# Nanobody variants against a Pasteurellaceae OGFr domain protein

A loop phenylalanine marks the site where the starting nanobody (VHH) meets its target, an opioid growth factor receptor (OGFr) conserved domain-containing protein from Pasteurellaceae. All structures and binding outcomes here are computed, not measured.

Target sequence: MAHPIIEFYLEQRKTPEGFDLNDLLNLPSAIIGDGYFYIPWLFPVDTLSKWNKKLPHFTAEELDFFKNNAEIQIKFLLAVEKILFYFGIYLKDNTWIVKDDIQSRPYWLRNIGHESKKISRIIRSLHYCGQPELAKNLQQLAIKLGEEKGIIQENTLEIWANLLND

Starting nanobody: EVQLVESGGGLVKPGGSLRLSCAASGFTIGDWILFWFRQAPGKEREFVSAIDRGGILYYADSVKGRFTISRDNAKNSLYLQMNSLRAEDTAVYYCVTLRSTSESYEVYWGQGTLVTVSS

Here is the predicted structure of the unmutated complex.
């Protein structure tokens, strides 16, 4: 038996909304960024979130399977990169970096909307799902940019600073 | 009852044109993200085109310049004008709508309409 998110990543099922993994990975990034329906399916976490709906957390066995399955890990990282690209963040040499024009497109670097919560979700999911170095690197990048822009509230910066605490 | 009904599929020669329609009932499409997807026999479903809530249009690279997506809010309908059709455009075409509300996501899929491009 496999968890629904594991089945989804193995391309054995669709979301309740009728999307499979291939659909989500190939949509225009701006359309993905405009919604939340993919969040619990792409980015599993161990914390409570309204985005989780009725999806259960992984058991220890299910988490170990997710973390150690090479096909799943490749697809998980592709999903992370796909969504982060919408936010102007991309992976180079195992380090998250920003595009030069991030300051003109501060989708997630603001105190309104839900985009900063999407970044929080991705950082936690990377940590939980077997990518702790990438999670730490993304956390550090988000905090640095949030402090440099002076737009992000202290409570959001505090949330980001604590995302990797178990 | 929410329904999406695609129409306008059929057999057409290469280089020909078809216009697909998707009539929505049971809801108003005005604030929805609107998609066309297609699935050729034996292949994975693929994105074709979309209109976002701001009216920005999106096209897959394989159809850019040949296909045009549009909507008519008064008729509660979505359209796909397909020109310069090729054999690789043969597929079942699906209309898909997505709405985000303060409380939920709603996604509806049509049953599909078949487009066959052959000589």
């Amino acid at each position: 038996m496999a968890h629904p998110i594991i089945e989804f990543y193995l391309e054995q099922r669709k979301t309740p909304e009728g999307f499979d993994l291939n659909d989500l990975l190939n949509l225009p990034s701006a359309i993905i960024g405009d919604g939340y329906f993919y969040i619990p399916w792409l980015f599993p976490v161990d914390t409570l979130s309204k985005w989780n709906k009725k999806l259960p957390h992984f058991t220890a066995e299910e988490l170990d399977f997710f973390k150690n399955n090479a096909e799943i890990q490749i697809k998980f990282l592709l999903a992370v990169e796909k969504i982060l690209f919408y936010f102007g963040i991309y992976l180079k040499d195992n380090t998250w970096i920003v595009k030069d024009d991030i300051q003109s497109r501060p989708y997630w670097l603001r105190n309104i909307g839900h985009e900063s919560k999407k970044i929080s979700r991705i950082i936690r999911s990377l940590h939980y799902c077997g990518q702790p170095e990438l999670a730490k690197n993304l956390q550090q990048l988000a905090i640095k940019l949030g402090e440099e822009k002076g737009i992000i509230q202290e409570n959001t910066l505090e949330i980001w600073a604590n995302l990797l605490n178990d | 009852e929410v329904q999406l009904v695609e129409s306008g599929g059929g057999l057409v020669k290469p280089g020909g044109s078809l216009r697909l329609s998707c009539a929505a009932s049971g809801f108003t499409i005005g604030d929805w993200i609107l998609f066309w997807f297609r699935q050729a026999p034996g292949k994975e479903r693929e994105f074709v085109s979309a209109i976002d809530r701001g009216g920005i249009l999106y096209y897959a690279d394989s159809v850019k310049g040949r296909f045009t997506i549009s909507r008519d809010n008064a008729k509660n309908s979505l359209y796909l004008q397909m020109n310069s059709l090729r054999a690789e455009d043969t597929a079942v075409y699906y209309c898909v709508t997505l709405r985000s509300t303060s409380e939920s996501y709603e996604v509806y899929w049509g049953q599909g309409t078949l487009v066959t491009v052959s000589s």

Numbering is sequential along each chain and follows no antibody scheme. Initially, binder Ile33, Phe35, Phe47, Ala50 and Tyr58 cover a nonpolar patch formed by target Leu27, Pro28, Ala30 and Ile31. Binder Phe37, Val107 and Trp109 meet the loop phenylalanine, target Phe19. Each variant is made from, and compared with, the best design so far, called the incumbent.

## 1. Arg53→Asp and Leu98→Ile

Together, these mutations leave predicted affinity about the same. CDR2 position 53 loses its salt bridge to target Asp34, while CDR3 position 98 shifts from target Phe37 to Phe19. The salt bridge appears dispensable, although the changes could offset each other. The starting design stays.

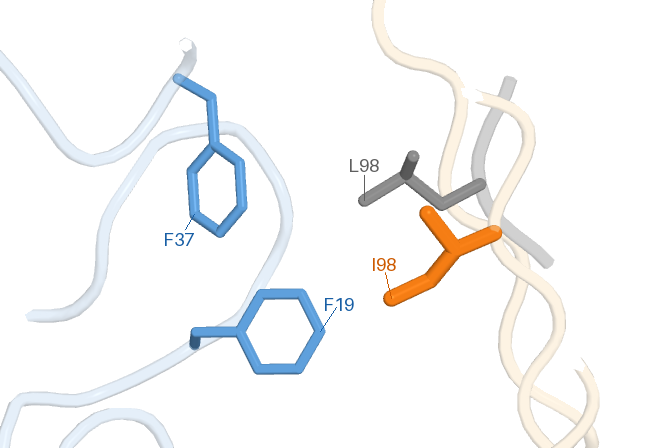
Leu98→Ile near target Phe19 and Phe37, with the old side chain gray, the new one orange and target residues blue. The close-ups each come from a single predicted structure, whose polar contacts are dashed; a bond that most other predictions lack is treated as absent in the text.

## 2. Phe35→Tyr and Tyr105→Ile

This pair is predicted to weaken binding greatly. In the incumbent, CDR1 Phe35 rests on target Leu27 and Ile31, and CDR3 Tyr105 on target Phe37. The variant cannot be placed reliably, so a buried hydroxyl and lost aromatic packing are only possible causes.

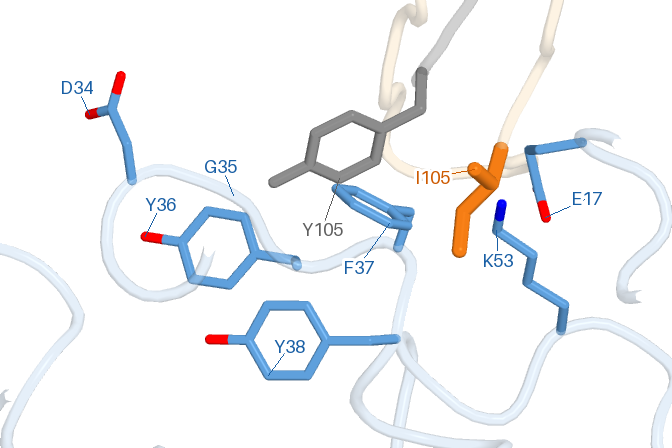
Tyr105→Ile, overlaid on the earlier design's pose, with target residues including Glu17, Phe37 and Lys53.

## 3. Val107→Asn

Predicted affinity falls sharply with Val107→Asn. The CDR3 valine lies against target Glu17 and Phe19, and asparagine may have the wrong shape or polarity for that space. No dependable pose is available to check this.

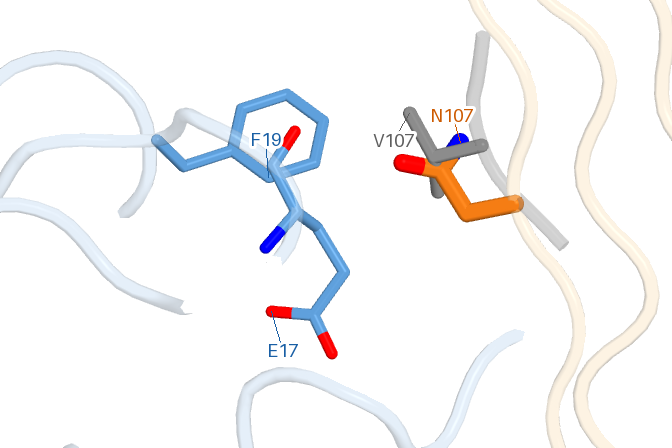
Val107→Asn beside target Glu17 and Phe19.

## 4. Arg53→Ile and Ser102→Glu

The double variant is predicted to bind more tightly and becomes the incumbent. Ile53 gives up the salt bridge to target Asp34 and finds no steady partner. In CDR3, where Ser102 made no lasting contact, glutamate reaches target Tyr36, Trp51 and His114, hydrogen-bonding to the tryptophan and histidine. This added surface plausibly explains the gain, though the pair is tested together.

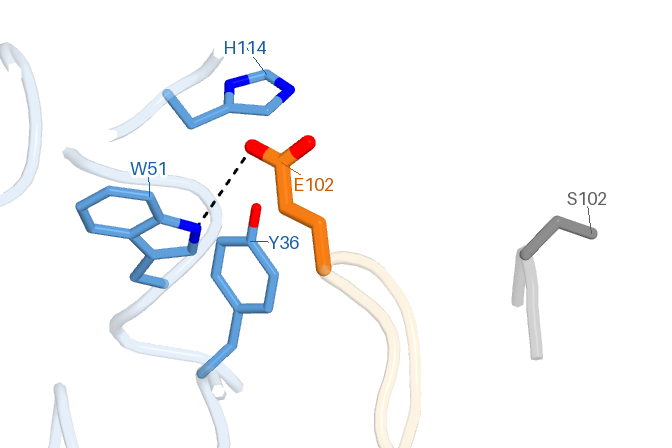
Ser102→Glu with target Tyr36, Trp51 and His114, the old binder overlaid on the new pose.

## 5. Tyr58→Thr and Val107→Ile

The modelled interface deteriorates severely with these mutations, and no trustworthy pose emerges. Threonine removes the CDR2 ring covering target Pro28, Ala30 and Ile31, while isoleucine adds bulk beside target Glu17 and Phe19. Either could be responsible.

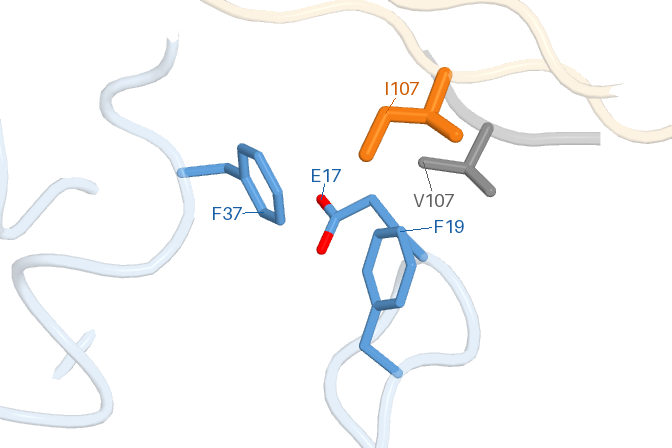
Val107→Ile near target Glu17, Phe19 and Phe37.

## 6. Glu102→Gly

Glycine at 102 is predicted to weaken binding substantially. The contacts with target Tyr36, Trp51 and His114 vanish with the side chain, which supports a role for Glu102 in variant 4. Glycine may also loosen CDR3.

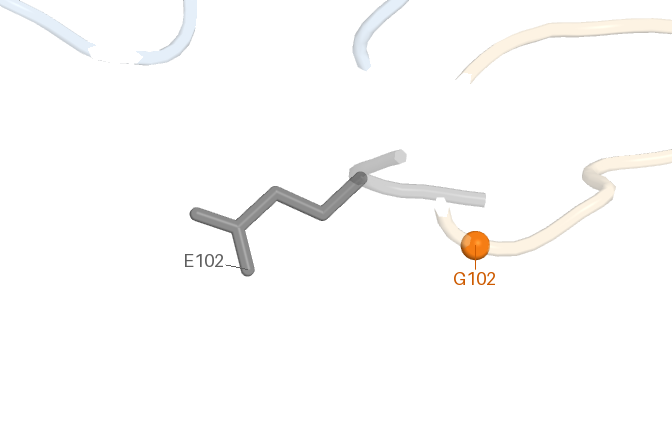
Glu102→Gly, with the old binder overlaid on the new pose.

## 7. Glu102→Tyr

With tyrosine here, predicted affinity is essentially unchanged. The ring meets target Tyr36, Trp51 and His114 without glutamate's hydrogen bonds, suggesting that packing can substitute for them. The incumbent keeps Glu102.

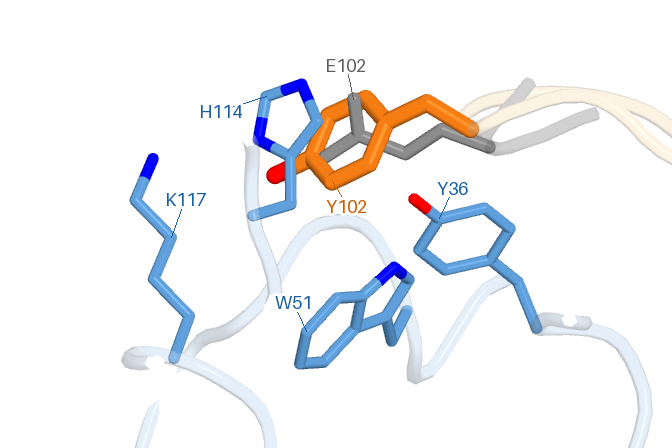
Glu102→Tyr among target Tyr36, Trp51, His114 and Lys117.

## 8. Ala50→Tyr

This CDR2 variant is predicted to bind far more weakly. Alanine only grazes target Ile31, whereas tyrosine contacts Pro28, Ala30 and Ile31 and hydrogen-bonds to the Ala30 backbone. Binder Glu102 also gains a salt bridge to target Lys117. However, binder Phe35 and Phe37 lose target Leu27, and the latter also loses Asp23. The large ring seems to prop the neighbouring interface open.

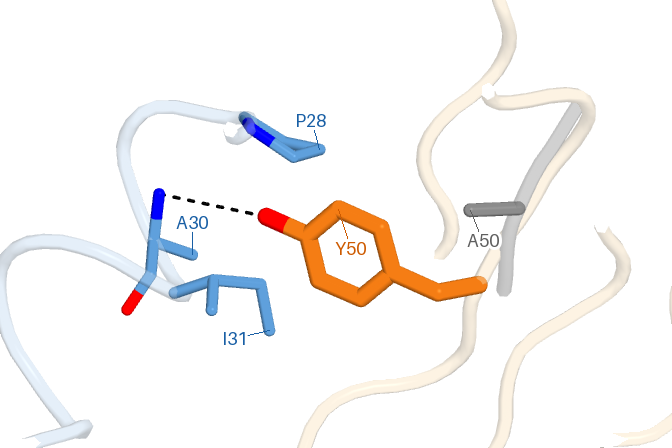
Ala50→Tyr beside target Pro28, Ala30 and Ile31.

## 9. Tyr58→Lys

Predicted affinity falls steeply with lysine at 58. Tyrosine's packing against target Pro28, Ala30 and Ile31 gives way to glancing contact with Ser29 and Ala30, and binder Phe35 and Phe37 leave target Leu27. New CDR3 contacts do not compensate. A flexible, charged chain probably covers this nonpolar patch poorly.

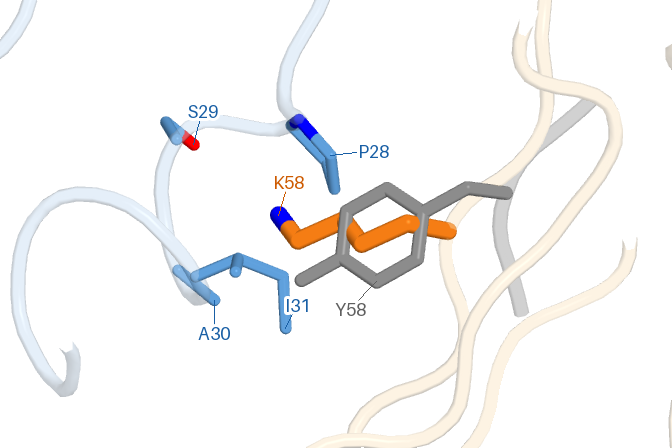
Tyr58→Lys near target Pro28, Ser29, Ala30 and Ile31.

## 10. Leu98→Ile and Tyr105→Met

These mutations are predicted to weaken binding. Position 98 again trades target Phe37 for Phe19, and Met105 keeps target Glu17 and Phe37 but loses Lys53. Framework packing against target Gly18 and Asp23 also disappears. Neither mutation can be singled out.

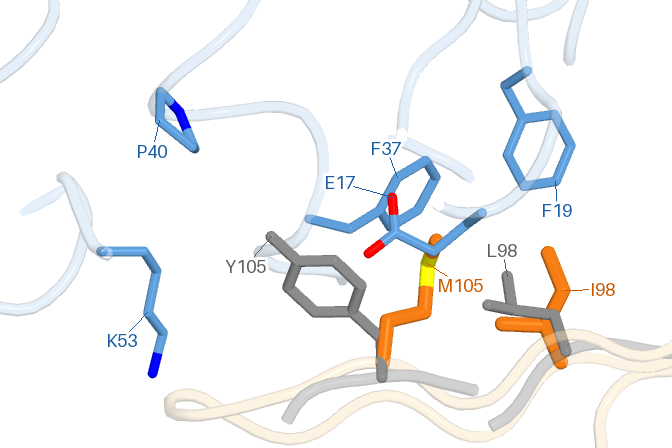
Tyr105→Met and Leu98→Ile with target Glu17, Phe19, Phe37, Pro40 and Lys53.

## 11. Tyr105→Ser

The modelled interface improves with Ser105, which is carried forward. Tyrosine lies against target Glu17, Phe37 and Lys53; serine keeps only Glu17 but adds a hydrogen bond to it. A short, well-placed donor apparently suits this acidic residue better than a broad ring.

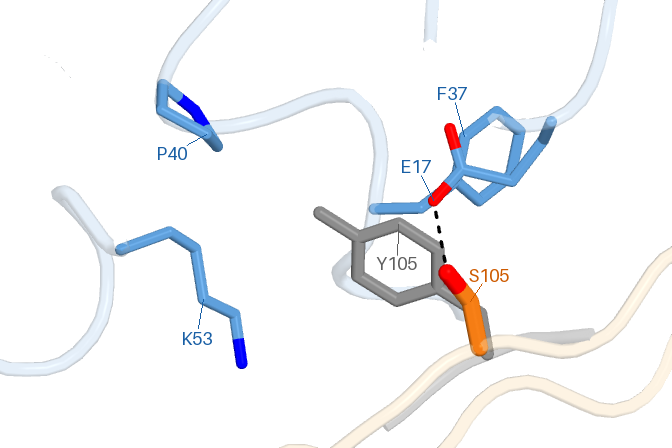
Tyr105→Ser near target Glu17, Phe37, Pro40 and Lys53.

## 12. Ser100→Asp and Val107→Ser

Predicted affinity rises with this CDR3 pair, and both mutations enter the incumbent. Ser100 merely brushes target Tyr36 and Phe37, whereas aspartate settles against Gly35 through Phe37 and hydrogen-bonds to the Tyr36 and Phe37 backbone. Carboxylates are good partners for backbone amide hydrogens. Ser107 loses target Phe19 but bonds to the Glu17 backbone, while binder Leu98 picks up Phe19. Each mutation's share of the gain is unresolved.

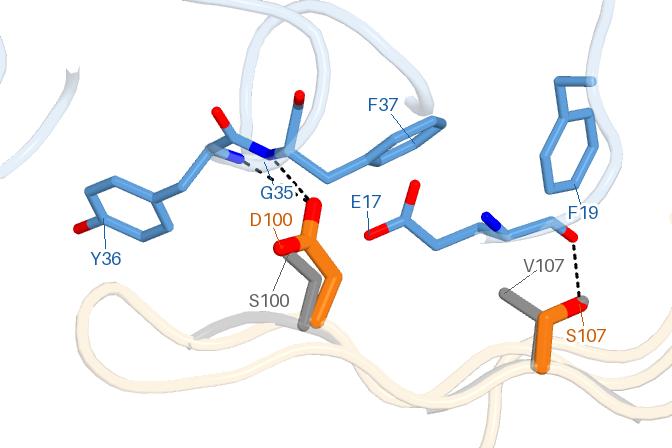
Ser100→Asp and Val107→Ser with target Glu17, Phe19, Gly35, Tyr36 and Phe37.

## 13. Ser107→Leu

The leucine variant is predicted to bind much more weakly. It touches target Gly18 and Phe19 as well as Glu17, but neither position 107 nor binder Trp109 now hydrogen-bonds to the Glu17 backbone. Binder Leu98 also loses target Phe19. Crowding is a reasonable inference, consistent with the asparagine and isoleucine variants.

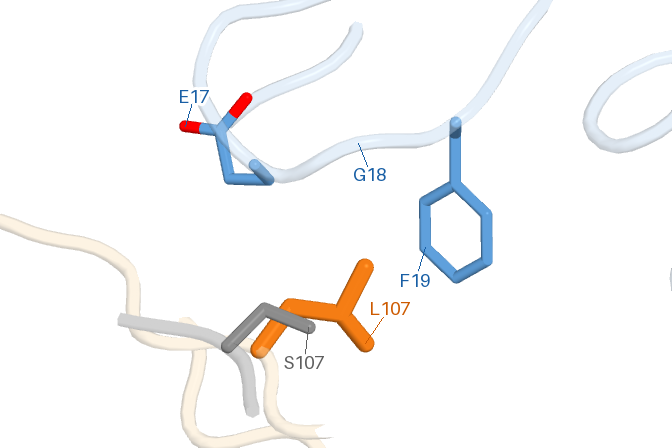
Ser107→Leu beside target Glu17, Gly18 and Phe19.

## 14. Asp100→Ile

With Ile100, the modelled interface deteriorates. Contact with target Gly35, Tyr36 and Phe37 persists, but the backbone hydrogen bonds go, as does the bond between binder Glu102 and target Trp51. Aspartate's value therefore seems to lie in its polar group.

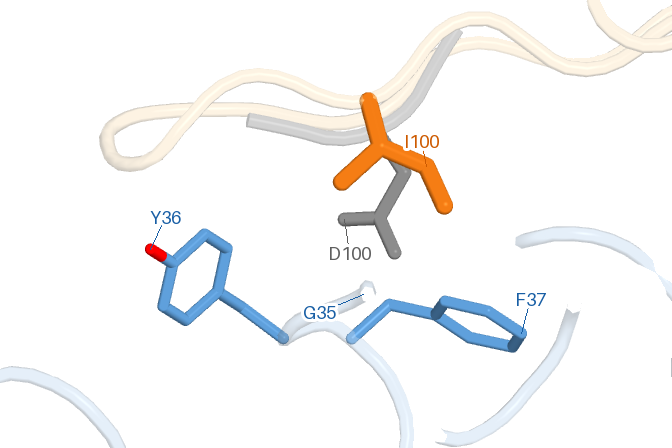
Asp100→Ile beside target Gly35, Tyr36 and Phe37.

## 15. Glu102→Arg

Reversing this charge barely alters predicted affinity, and Glu102 stays. In the incumbent, glutamate now also forms a salt bridge with target Lys50. Arginine loses target Lys50 and Trp51 but retains Tyr36 and His114, hydrogen-bonding to the latter. Given the glycine and tyrosine results, reach appears to matter more than charge.

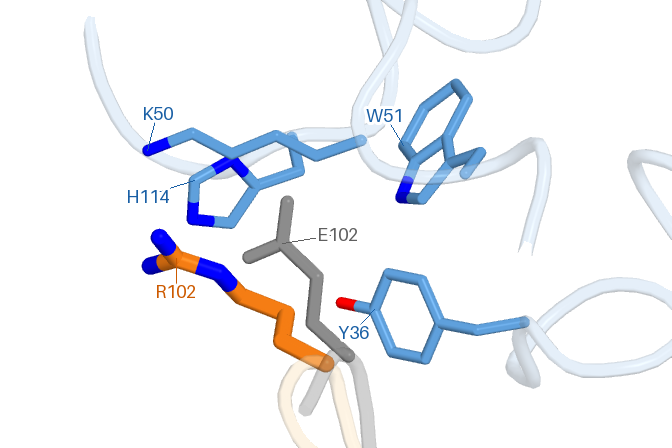
Glu102→Arg among target Tyr36, Lys50, Trp51 and His114.

## 16. Ile33→Val and Phe35→Asn

This CDR1 pair is predicted to weaken binding drastically. In the incumbent, Ile33 touches target Ile31, and Phe35 covers target Leu27 and Ile31. Both replacements reduce nonpolar surface, a plausible cause, but the variant has no reliable pose to confirm it.

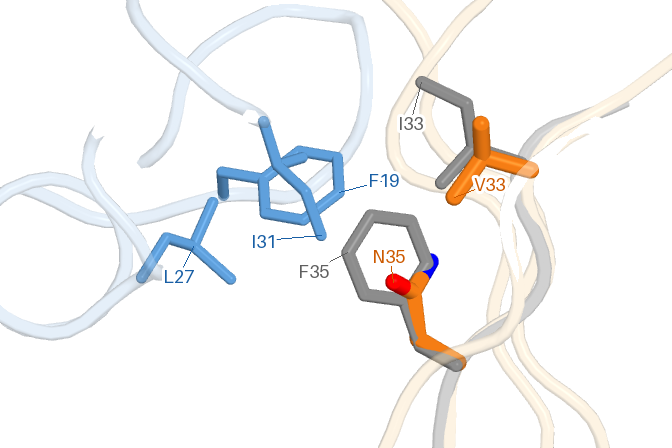
Phe35→Asn and Ile33→Val, overlaid on the earlier design's pose, with target Phe19, Leu27 and Ile31.

## The best design and what the target favors

Variant 12 ranks highest and is predicted to bind far more tightly than the start, with a confidently modelled interface. It carries Arg53→Ile, Ser100→Asp, Ser102→Glu, Tyr105→Ser and Val107→Ser.

Final sequence: EVQLVESGGGLVKPGGSLRLSCAASGFTIGDWILFWFRQAPGKEREFVSAIDIGGILYYADSVKGRFTISRDNAKNSLYLQMNSLRAEDTAVYYCVTLRDTEESSESYWGQGTLVTVSS

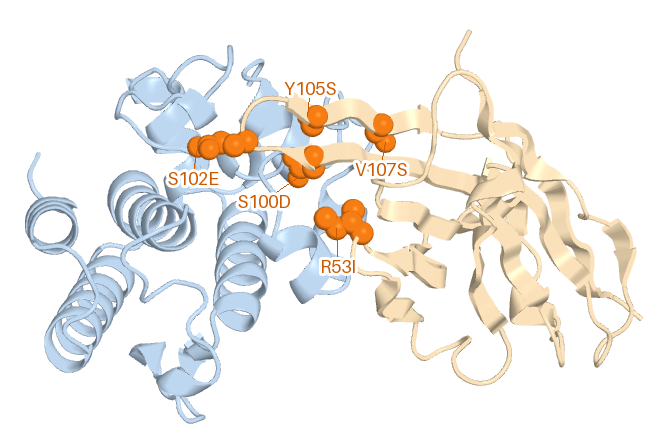
The final complex, with the target pale blue, the binder pale orange and side chains that differ from the start as orange spheres.

The predictions favor nonpolar, largely aromatic cover for target Leu27, Pro28 and Ile31, supplied by binder Ile33, Phe35, Phe37, Phe47 and Tyr58, with a small residue at 50. In the framework, Arg45 pairs with target Asp23 and Trp109 bonds to the target Glu17 backbone, though neither is varied here.

In CDR3, they favor a hydrogen-bond acceptor such as aspartate at 100, facing the backbone of target Tyr36 and Phe37, and small hydroxyl side chains at 105 and 107, beside target Glu17. Position 102 appears to need enough length to reach target Tyr36 and His114, whatever its charge. The predictions argue against bulk at binder positions 50 and 107, glycine at 102, a purely nonpolar side chain at 100, and polar replacements for Phe35 or Tyr58, although Phe35 is changed only alongside other mutations.